The target is the C-terminal domain of the RNA polymerase alpha subunit from Mucilaginibacter, a bacterium; the chain shown may be one domain of a longer protein. In bacteria, this domain helps the polymerase engage promoter DNA and certain activator proteins.

Target sequence: MKNPEILSVPIHKLPVSRLFKQGSERLGFGTLQEILDETPGKLMKKENFNYVWFGELIDILTAEGLLHLLQPTQGNSRV

The site is mostly greasy and aromatic. Helical residues Y51, V52, F54, I58 and L67 supply much of its surface, D59 adds a negative charge, and a loop running from L70 to T73 borders it.

The binder is a nanobody, numbered sequentially along the chain shown. All three of its variable loops (CDRs) are candidates for change, but the edits below fall in CDR1, CDR2 and CDR3 as each heading's residue dictates.

Starting nanobody: EVQLVESGGGLVQAGGSLRLSCAASGFTFSEAILYWYRQAPGKEREWVAAISDGDDTQYADSVKGRFTISRDNSKNTVYLQMNSLKPEDTAVYYCNVIFQDERGRFGNYWGQGTQVTVSS

In silico complex, binder last:
């Protein structure tokens, strides 16, 4: 089992944009794991949320093969 | 297959206007988040504008008051109206879309880009 250690690395140490680092700090997130602990709907309601931050989050997760970890709660229509 | 086709780029005089379009297919456009980015030679790609599936818009400080993002869901098209253009706006402009497929998986797609050149 491989651990995605990038999720535990402080965001300010990651090779990501300055806007992503600043946006994560303003949103109160220190690691990618903390971001993934929120649902996308809750993320979008935060006061300091912005769409460029979300777009880069998606790009980072895509590049690491971890995009599947960012999921909304599934509806009950699928038993 | 997802396709994004940008158009509307070109050469324009400083102070002029230009409207970019990005026609999309292969996903449920009305549920997507749509972005414009730009990249000047020798610079990092920078975010310009975003529009949510609920029509909430956000803009980079450098373009606020001059650029307007909009969407037309009946045509599956996102637009960027650029007014009061400056030489600093010279860049390749990219359309970007983020959406969820029918299985709930996020997709992240980029257009090929369209050149905007603003002469002084």
């Amino acid at each position: 089992m491989k651990n995605p250690e990038i999720l535990s690395v402080p965001i300010h140490k990651l090779p990501v944009s300055r806007l992503f680092k600043q946006g994560s700090e303003r949103l109160g997130f220190g690691t990618l794991q903390e971001i993934l602990d929120e649902t996308p709907g809750k993320l979008m309601k935060k006061e300091n949320f912005n769409y460029v931050w979300f777009g880069e989050l998606i790009d980072i997760l895509t590049a690491e093969g971890l995009l599947h970890l960012l999921q909304p709660t599934q509806g009950n229509s699928r038993v | 297959e997802v396709q994004l086709v940008e158009s509307g780029g070109g050469l324009v005089q400083a102070g002029g206007s230009l409207r970019l379009s990005c026609a999309a297919s292969g996903f449920t456009f009305s549920e997507a988040i749509l972005y414009w980015y730009r990249q000047a030679p020798g610079k990092e790609r920078e975010w310009v504008a975003a529009i949510s599936d609920g029509d909430d818009t956000q803009y980079a400080d450098s373009v606020k008051g001059r650029f307007t993002i909009s969407r037309d869901n009946s045509k599956n098209t996102v637009y960027l109206q650029m007014n009061s253009l400056k030489p600093e706006d010279t860049a390749v402009y990219y359309c970007n879309v983020i959406f969820q497929d029918e299985r709930g998986r996020f997709g992240n797609y980029w257009g090929q880009g369209t050149q905007v050149t603003v002469s002084s």

At the start, the binder's Y35 and Q58 hydrogen-bond to the backbone of the target's Y51, F106 sits among F54, I58, L67 and L70, and N108 hydrogen-bonds to D59. Everything said here about structure or binding is a computed inference, not an observation. Each variant is compared with the working design, meaning the best one so far.

## F106W

Problem: Residue 106 sits in CDR3. What happens when its phenylalanine becomes tryptophan, a larger aromatic that can also hydrogen-bond?

Solution: F106W is predicted to be helpful, and it joins the working design. F106 lies against the target's F54, I58, L67 and L70. W106 gives up I58 but reaches P40 and hydrogen-bonds to the backbone of Q71, while the binder's Q100 gains a hydrogen bond to the target's T73. The larger, partly polar ring probably suits a greasy patch beside a loop.

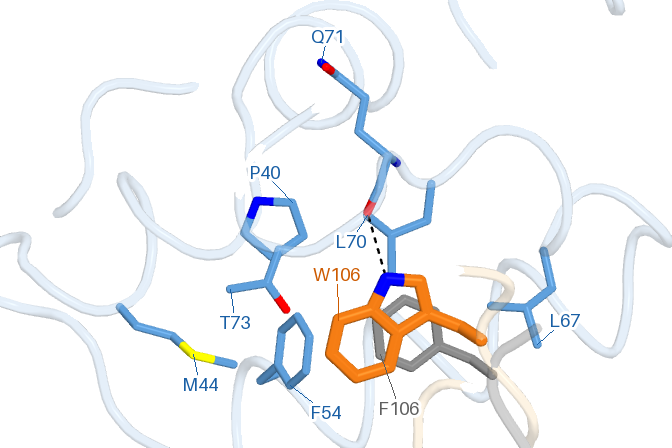
F106W, with the old side chain in gray, the new one in orange and the target's P40, F54, L67, L70 and Q71 among the residues in blue. Each close-up shows one of several predicted models, with close polar atoms joined by dashes; only those that persist from model to model count as bonds in the text.

## E102A

Problem: Also in CDR3, E102 carries a negative charge. Does it matter if alanine removes both the charge and most of the side chain?

Solution: E102A is predicted to be harmless, with no real change in either direction, so E102 stays. In the working design E102 has no steady contact with the target, and A102 has none either. With nothing to lose here, the charge is probably not doing much for binding.

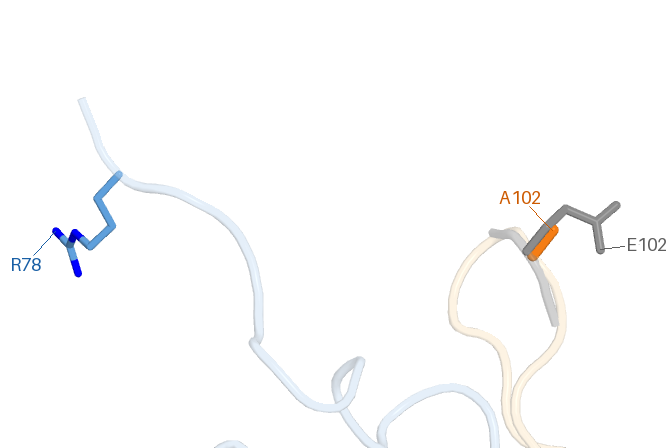
E102A, shown near the target's R78.

## W106Y

Problem: Tyrosine is aromatic and polar, like tryptophan, but smaller. Can it stand in at position 106?

Solution: W106Y is predicted to be very harmful, and W106 is kept. Y106 still touches the target's P40, F54, L67 and L70, and even adds I58. What disappears is the hydrogen bond to the backbone of Q71, along with the contacts the binder's Q100 makes with P72 and T73. The smaller ring probably fills this place less well, though the size of the drop is more than the contacts readily explain.

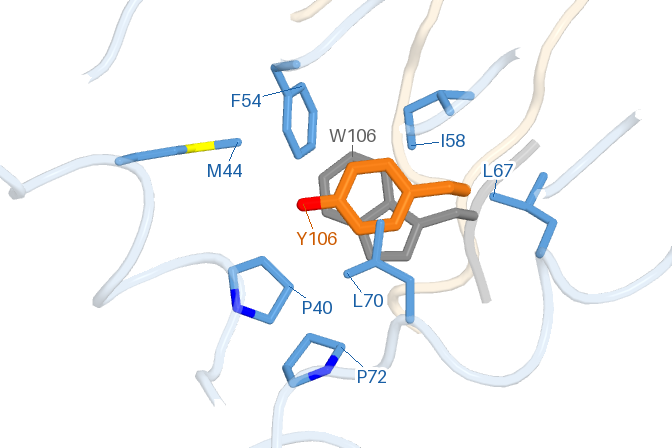
W106Y, with the target's P40, F54, I58, L67, L70 and P72 among the residues drawn.

## Q100T/N108Y

Problem: Two CDR3 residues change together: Q100 shrinks to threonine, and N108 grows into tyrosine. How does the pair fare?

Solution: Q100T/N108Y is predicted to be very harmful, so neither edit is carried forward. Q100 rests on the target's P72 and hydrogen-bonds to T73; T100 turns to Q74 for both kinds of contact. N108 touches I58 and hydrogen-bonds to D59 and T62, whereas Y108 keeps I58 and D59 but loses T62. The bulkier Y108 may fit poorly, but the pair cannot show which edit does the damage.

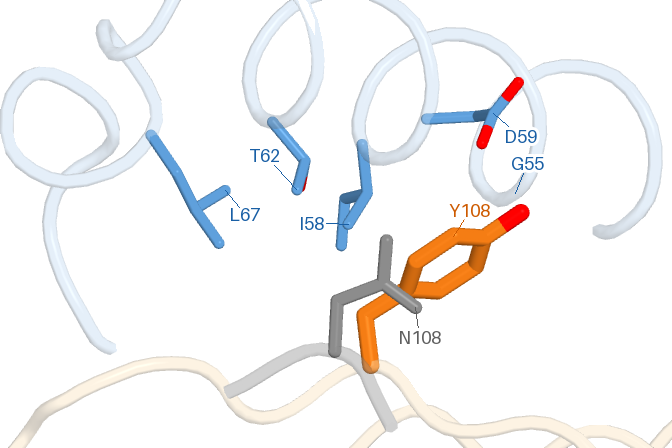
N108Y, one of the two edits, beside the target's I58, D59 and T62, with G55 and L67 also drawn.

## Q100H/W106K

Problem: Now Q100 becomes histidine while W106 becomes lysine, trading an aromatic ring for a flexible, positively charged chain. What follows?

Solution: Q100H/W106K is predicted to be very harmful, and the working design is unchanged. Before the edits, Q100 meets the target's P72 and T73, and W106 meets P40, F54, L67, L70 and the backbone of Q71. The variant's placement is too uncertain to read new contacts from. A charge among greasy residues is a plausible cause, but the two edits are not separated.

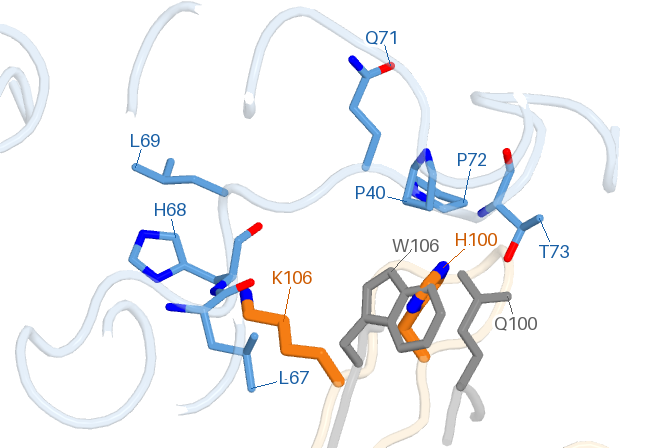
Q100H/W106K laid onto the earlier design's pose, near the target's P40, L67, Q71, P72 and T73.

## I33P

Problem: I33 is a greasy residue in CDR1. Can proline, also nonpolar but smaller, replace it?

Solution: I33P is predicted to be very harmful, and I33 remains. The isoleucine sits against the target's Y51 and F54. With proline, the model settles on no trustworthy arrangement, so the contacts cannot say why the variant fails. Lost greasy bulk may contribute.

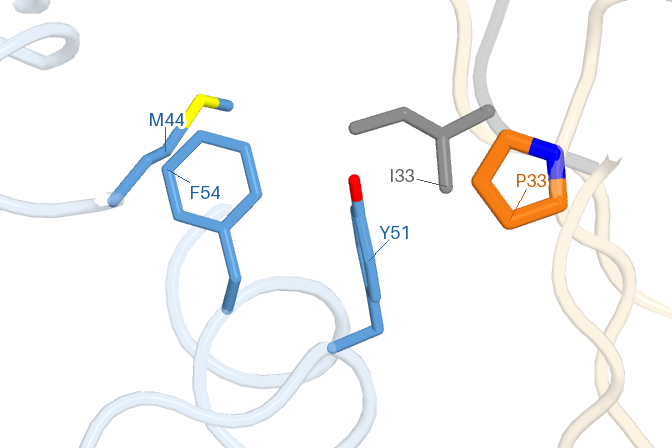
I33P, with the target's M44, Y51 and F54 drawn.

## E102D

Problem: Back at position 102, aspartate keeps the negative charge on a shorter side chain. Does that alter anything?

Solution: E102D is predicted to be harmless, leaving the design about where it was, and E102 is retained. Neither the glutamate nor the aspartate holds a steady contact with the target. That probably explains why a small change in length passes unnoticed.

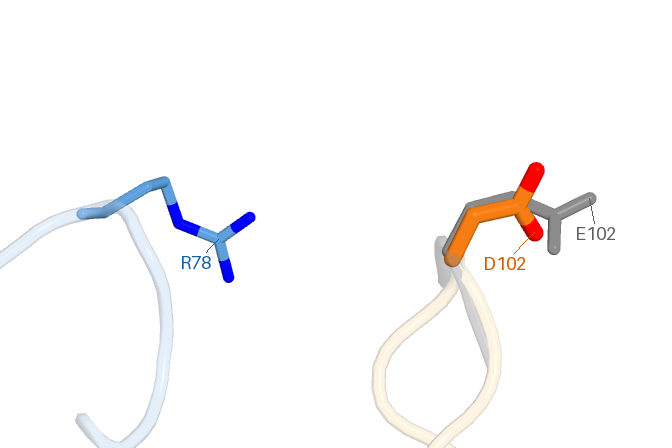
E102D, shown near the target's R78.

## W106S

Problem: Serine is small and polar. What if it takes the place of W106?

Solution: W106S is predicted to be very harmful, so the tryptophan stays. W106 covers the target's P40, F54, L67 and L70 and hydrogen-bonds to the backbone of Q71. No reliable pose is available for S106, but so small a side chain probably cannot replace that greasy coverage.

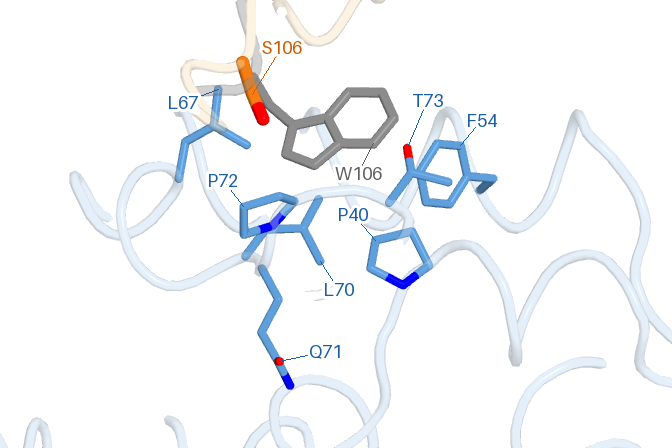
W106S laid onto the earlier design's pose, near the target's P40, F54, L67, L70 and Q71.

## G104V

Problem: G104, in CDR3, has no side chain to speak of. Does giving it valine's greasy bulk change the outcome?

Solution: G104V is predicted to be harmful, and G104 is kept. The glycine makes only a light touch on the target's P72, and V104 makes no lasting contact at all. Elsewhere, the binder's Q58 stops resting against Y51. The added bulk may be unwelcome, but these small shifts do not fully account for the result.

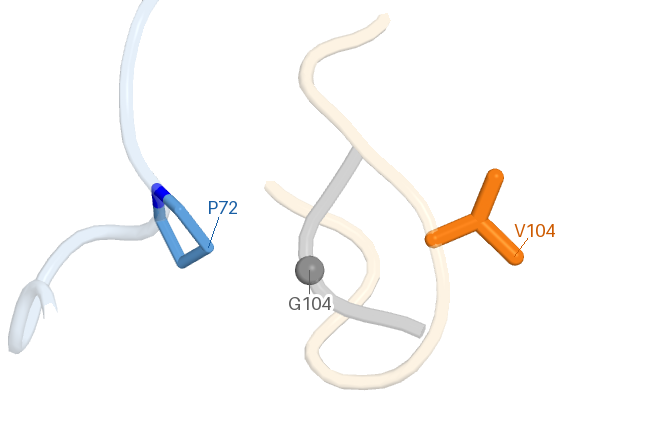
G104V, shown with the target's P72.

## Y35P

Problem: Y35 is a polar aromatic in CDR1. Can proline, with neither a ring system like tyrosine's nor its hydroxyl, do the job?

Solution: Y35P is predicted to be very harmful, and Y35 remains. The tyrosine lies against the target's Y51 and G55 and hydrogen-bonds to the backbone of both. P35 only grazes Y51. The binder's I33 gains M44 but loses F54, A50 moves onto Y51, and N108 loses its hydrogen bond to T62. The missing aromatic, polar side chain is the likely problem.

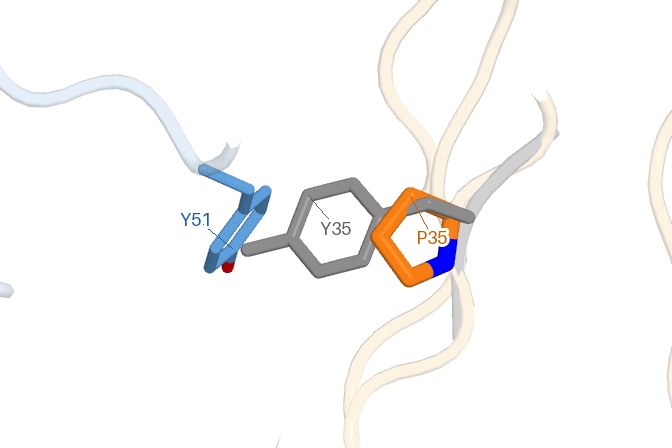
Y35P, with the old binder laid onto the new pose around the target's Y51.

## Q58E

Problem: In CDR2, Q58 becomes glutamate, similar in size but negatively charged. How does the interface respond?

Solution: Q58E is predicted to be helpful, and E58 enters the working design. Q58 touches the target's Y51 and hydrogen-bonds to its backbone. E58 keeps both contacts, adds N50, and hydrogen-bonds to the backbone of V52 as well. These extra polar contacts probably contribute to the gain.

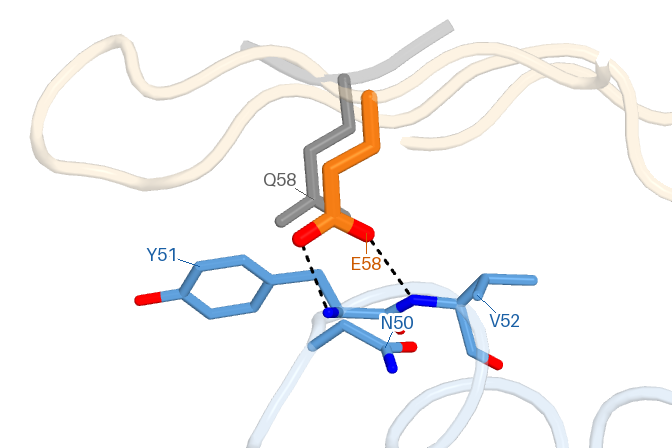
Q58E, shown with the target's N50, Y51 and V52.

## E58F/N108K

Problem: Two edits arrive together: E58 becomes a greasy phenylalanine in CDR2, and N108 a positively charged lysine in CDR3. Where does that leave the design?

Solution: E58F/N108K is predicted to be harmless overall, a near tie, and neither edit is adopted. F58 keeps only the target's Y51, losing N50 and the backbone hydrogen bonds to Y51 and V52. K108 forms a salt bridge with D59, still touches I58, and hydrogen-bonds to the backbone of G55, but gives up T62. The binder's Y35 also loses its contacts with G55. Gains and losses may offset each other, though the pair cannot prove it.

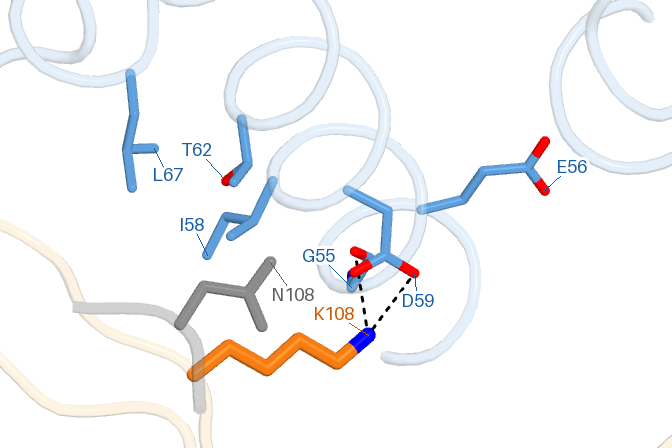
N108K, one of the two edits, near the target's G55, I58, D59 and T62.

## Y35W

Problem: Tryptophan is aromatic and larger than tyrosine. Does it work at position 35?

Solution: Y35W is predicted to be very harmful, so Y35 is kept. W35 still rests against the target's Y51 and G55 and hydrogen-bonds to the backbone of Y51, but its hydrogen bond to the backbone of G55 is gone. The binder's E58 also loses V52. The larger side chain may be hard to accommodate; the modest contact losses alone do not explain so large a fall.

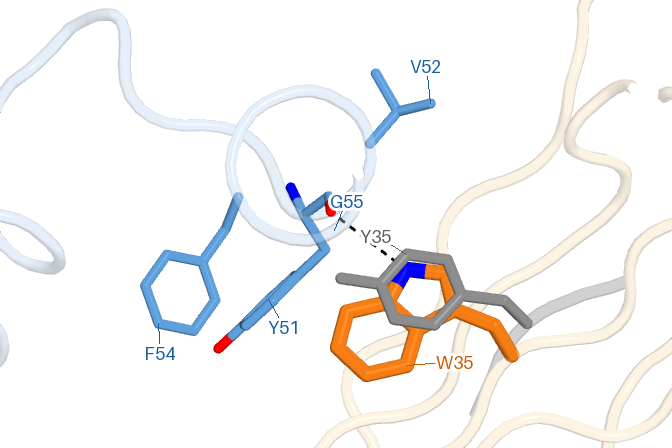
Y35W, with the target's Y51, V52, F54 and G55 drawn.

## A50L/G107Q

Problem: A50, in CDR2, becomes the bulkier, greasy leucine, while G107, in CDR3, becomes polar glutamine. What does the pair do?

Solution: A50L/G107Q is predicted to be helpful, and both edits are carried forward. A50 merely brushes the target's Y51, whereas L50 sits firmly against Y51 and V52. Residue 107 has only a slight touch on L67 before and after. The binder's E58, meanwhile, loses its contacts with N50 and Y51. Leucine's added greasy surface is a plausible source of the gain, but the edits were not tested apart.

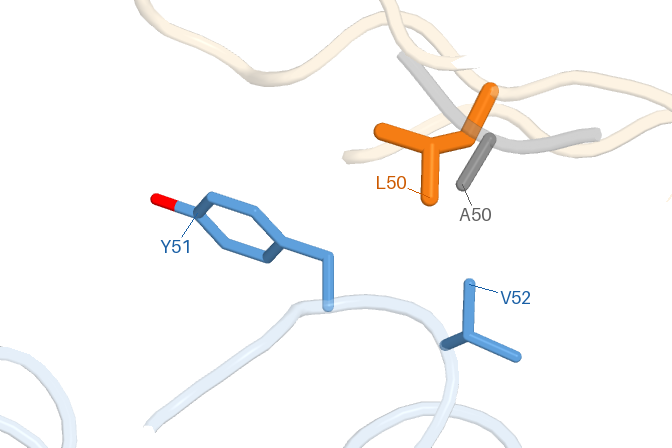
A50L, one of the two edits, against the target's Y51 and V52.

## I98N

Problem: I98 is a greasy CDR3 residue. What if it becomes the polar asparagine?

Solution: I98N is predicted to be very harmful, and I98 stays. Isoleucine touches the target's F54 and I58; asparagine keeps only I58. The binder's W106 also loses its hydrogen bond to the backbone of Q71. A polar group probably makes a poor partner for these greasy neighbors.

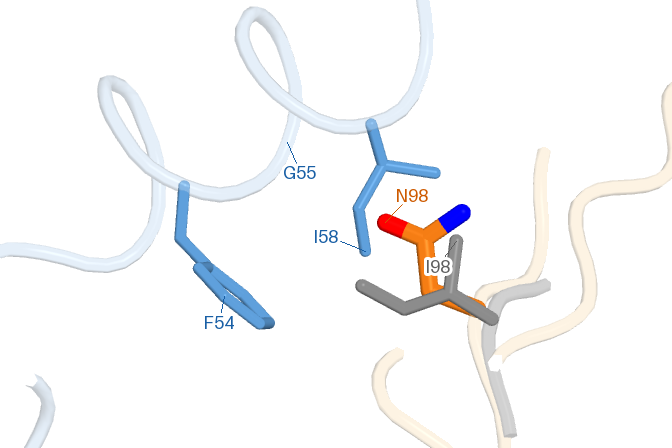
I98N, with the target's F54, G55 and I58 drawn.

## W106F

Problem: With the other edits now in place, can position 106 go back to phenylalanine?

Solution: W106F is predicted to be harmful, and W106 is retained. Both side chains contact the target's P40, F54, I58, L67 and L70. Only tryptophan hydrogen-bonds to the backbone of Q71. That bond and the larger ring probably both count in its favor.

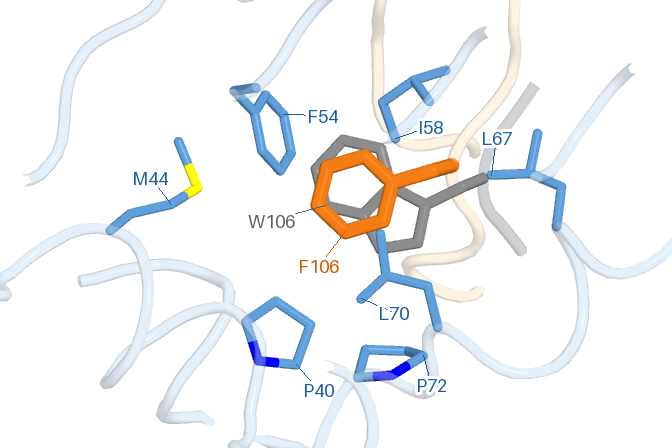
W106F, with the target's P40, F54, I58, L67 and L70 among the residues drawn.

## W106M

Problem: Methionine is greasy and flexible but not aromatic. Is that enough at position 106?

Solution: W106M is predicted to be harmful, and the tryptophan stays. M106 reaches the same five greasy residues of the target, P40, F54, I58, L67 and L70, but not the backbone of Q71. The binder's Q100 also loses its hydrogen bond to T73. Greasy contact alone probably does not replace a large aromatic that can also hydrogen-bond.

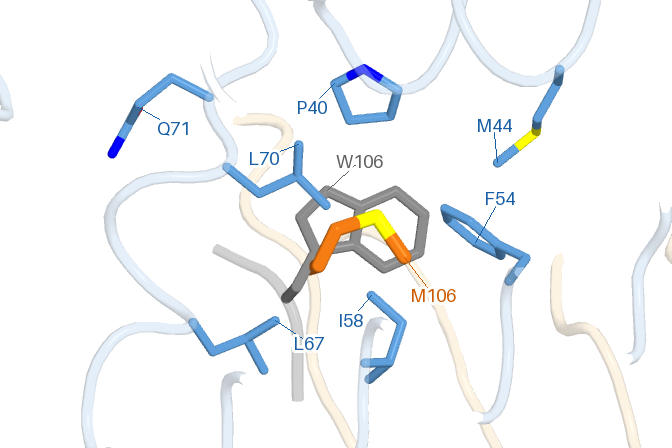
W106M, with the target's P40, F54, I58, L67, L70 and Q71 among the residues drawn.

## I33V

Problem: Valine is greasy like isoleucine, only slightly smaller. Does position 33 notice?

Solution: I33V is predicted to be harmful, so I33 is kept. V33 holds on to the target's Y51 but no longer meets F54. The binder's W106 trades P40 for M44 and T73, and N108 loses its hydrogen bond to D59. The shorter side chain probably leaves part of the greasy site uncovered.

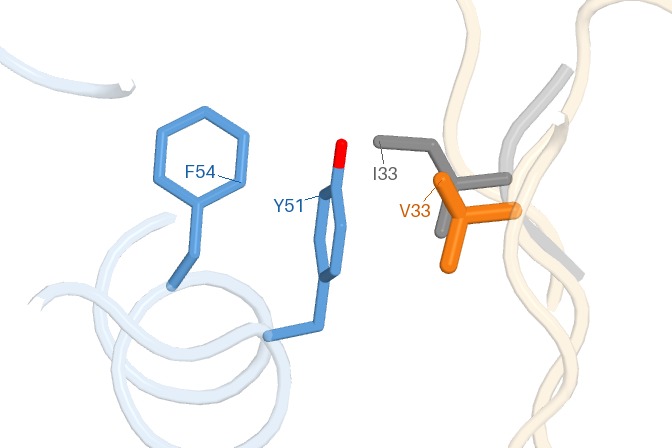
I33V, shown with the target's Y51 and F54.

## I33T/L50I

Problem: I33 becomes the more polar threonine while L50 becomes isoleucine, a greasy side chain of the same size but different shape. How do they fare together?

Solution: I33T/L50I is predicted to be very harmful, and the working design keeps both original residues. T33 only skims the target's Y51 and loses F54, while I50 keeps Y51 but loses V52. Less greasy contact is the likely common thread, though the share owed to each edit is unknown.

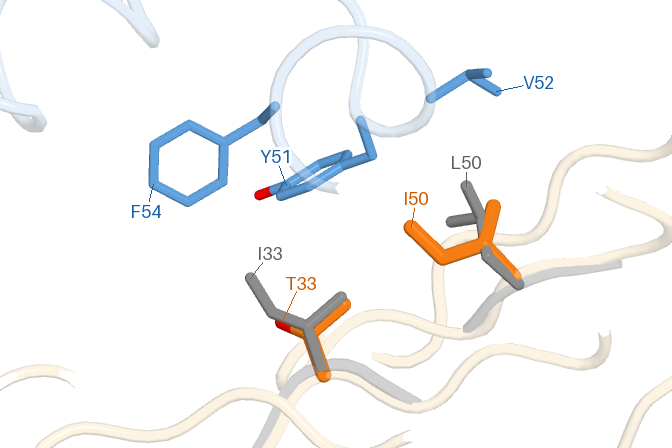
I33T/L50I, with the target's Y51, V52 and F54 drawn.

## What this target wants from a binder

The overall best is the A50L/G107Q variant, which carries F106W/Q58E/A50L/G107Q relative to the start. It is predicted to be far better than the starting nanobody.

Final nanobody: EVQLVESGGGLVQAGGSLRLSCAASGFTFSEAILYWYRQAPGKEREWVALISDGDDTEYADSVKGRFTISRDNSKNTVYLQMNSLKPEDTAVYYCNVIFQDERGRWQNYWGQGTQVTVSS

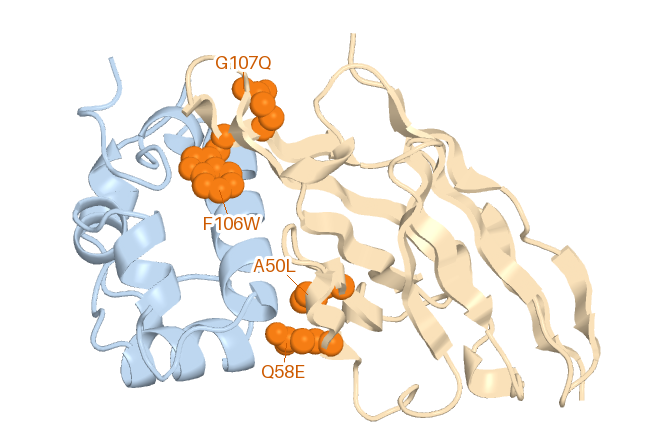
The whole final complex, with the target in pale blue, the binder in pale orange and the side chains that differ from the start as orange spheres.

The predictions favor a large aromatic at the binder's position 106, where tryptophan covers the target's P40, F54, I58, L67 and L70 and hydrogen-bonds to the backbone of Q71. Tyrosine, phenylalanine, methionine and serine all fare worse on their own; lysine also fails, but alongside Q100H.

They also favor greasy side chains at 33 and 98, facing the target's F54 with Y51 or I58. Even valine is too little at 33, and polar asparagine is a poor choice at 98. At 35, tyrosine is preferred: proline loses its hydrogen bonds, and tryptophan, though aromatic, does badly too.

Leucine at 50 looks promising against Y51 and V52, but its benefit was only seen together with G107Q. Glutamate at 58 is favored over glutamine, yet the final model no longer shows it in firm contact, so its role is less certain than its first contacts suggest.

Near the target's D59, asparagine at 108 serves well. Lysine may be tolerated, judging from a paired variant, while tyrosine appears only in a failed pair. Q100 contacts P72 and T73, but its replacements were never tested alone. Position 102 seems free to vary, at least to alanine or aspartate, whereas valine at 104 is best avoided. Overall, the predictions favor keeping greasy bulk over the Y51–I58 surface, with well-placed polar groups at its edges.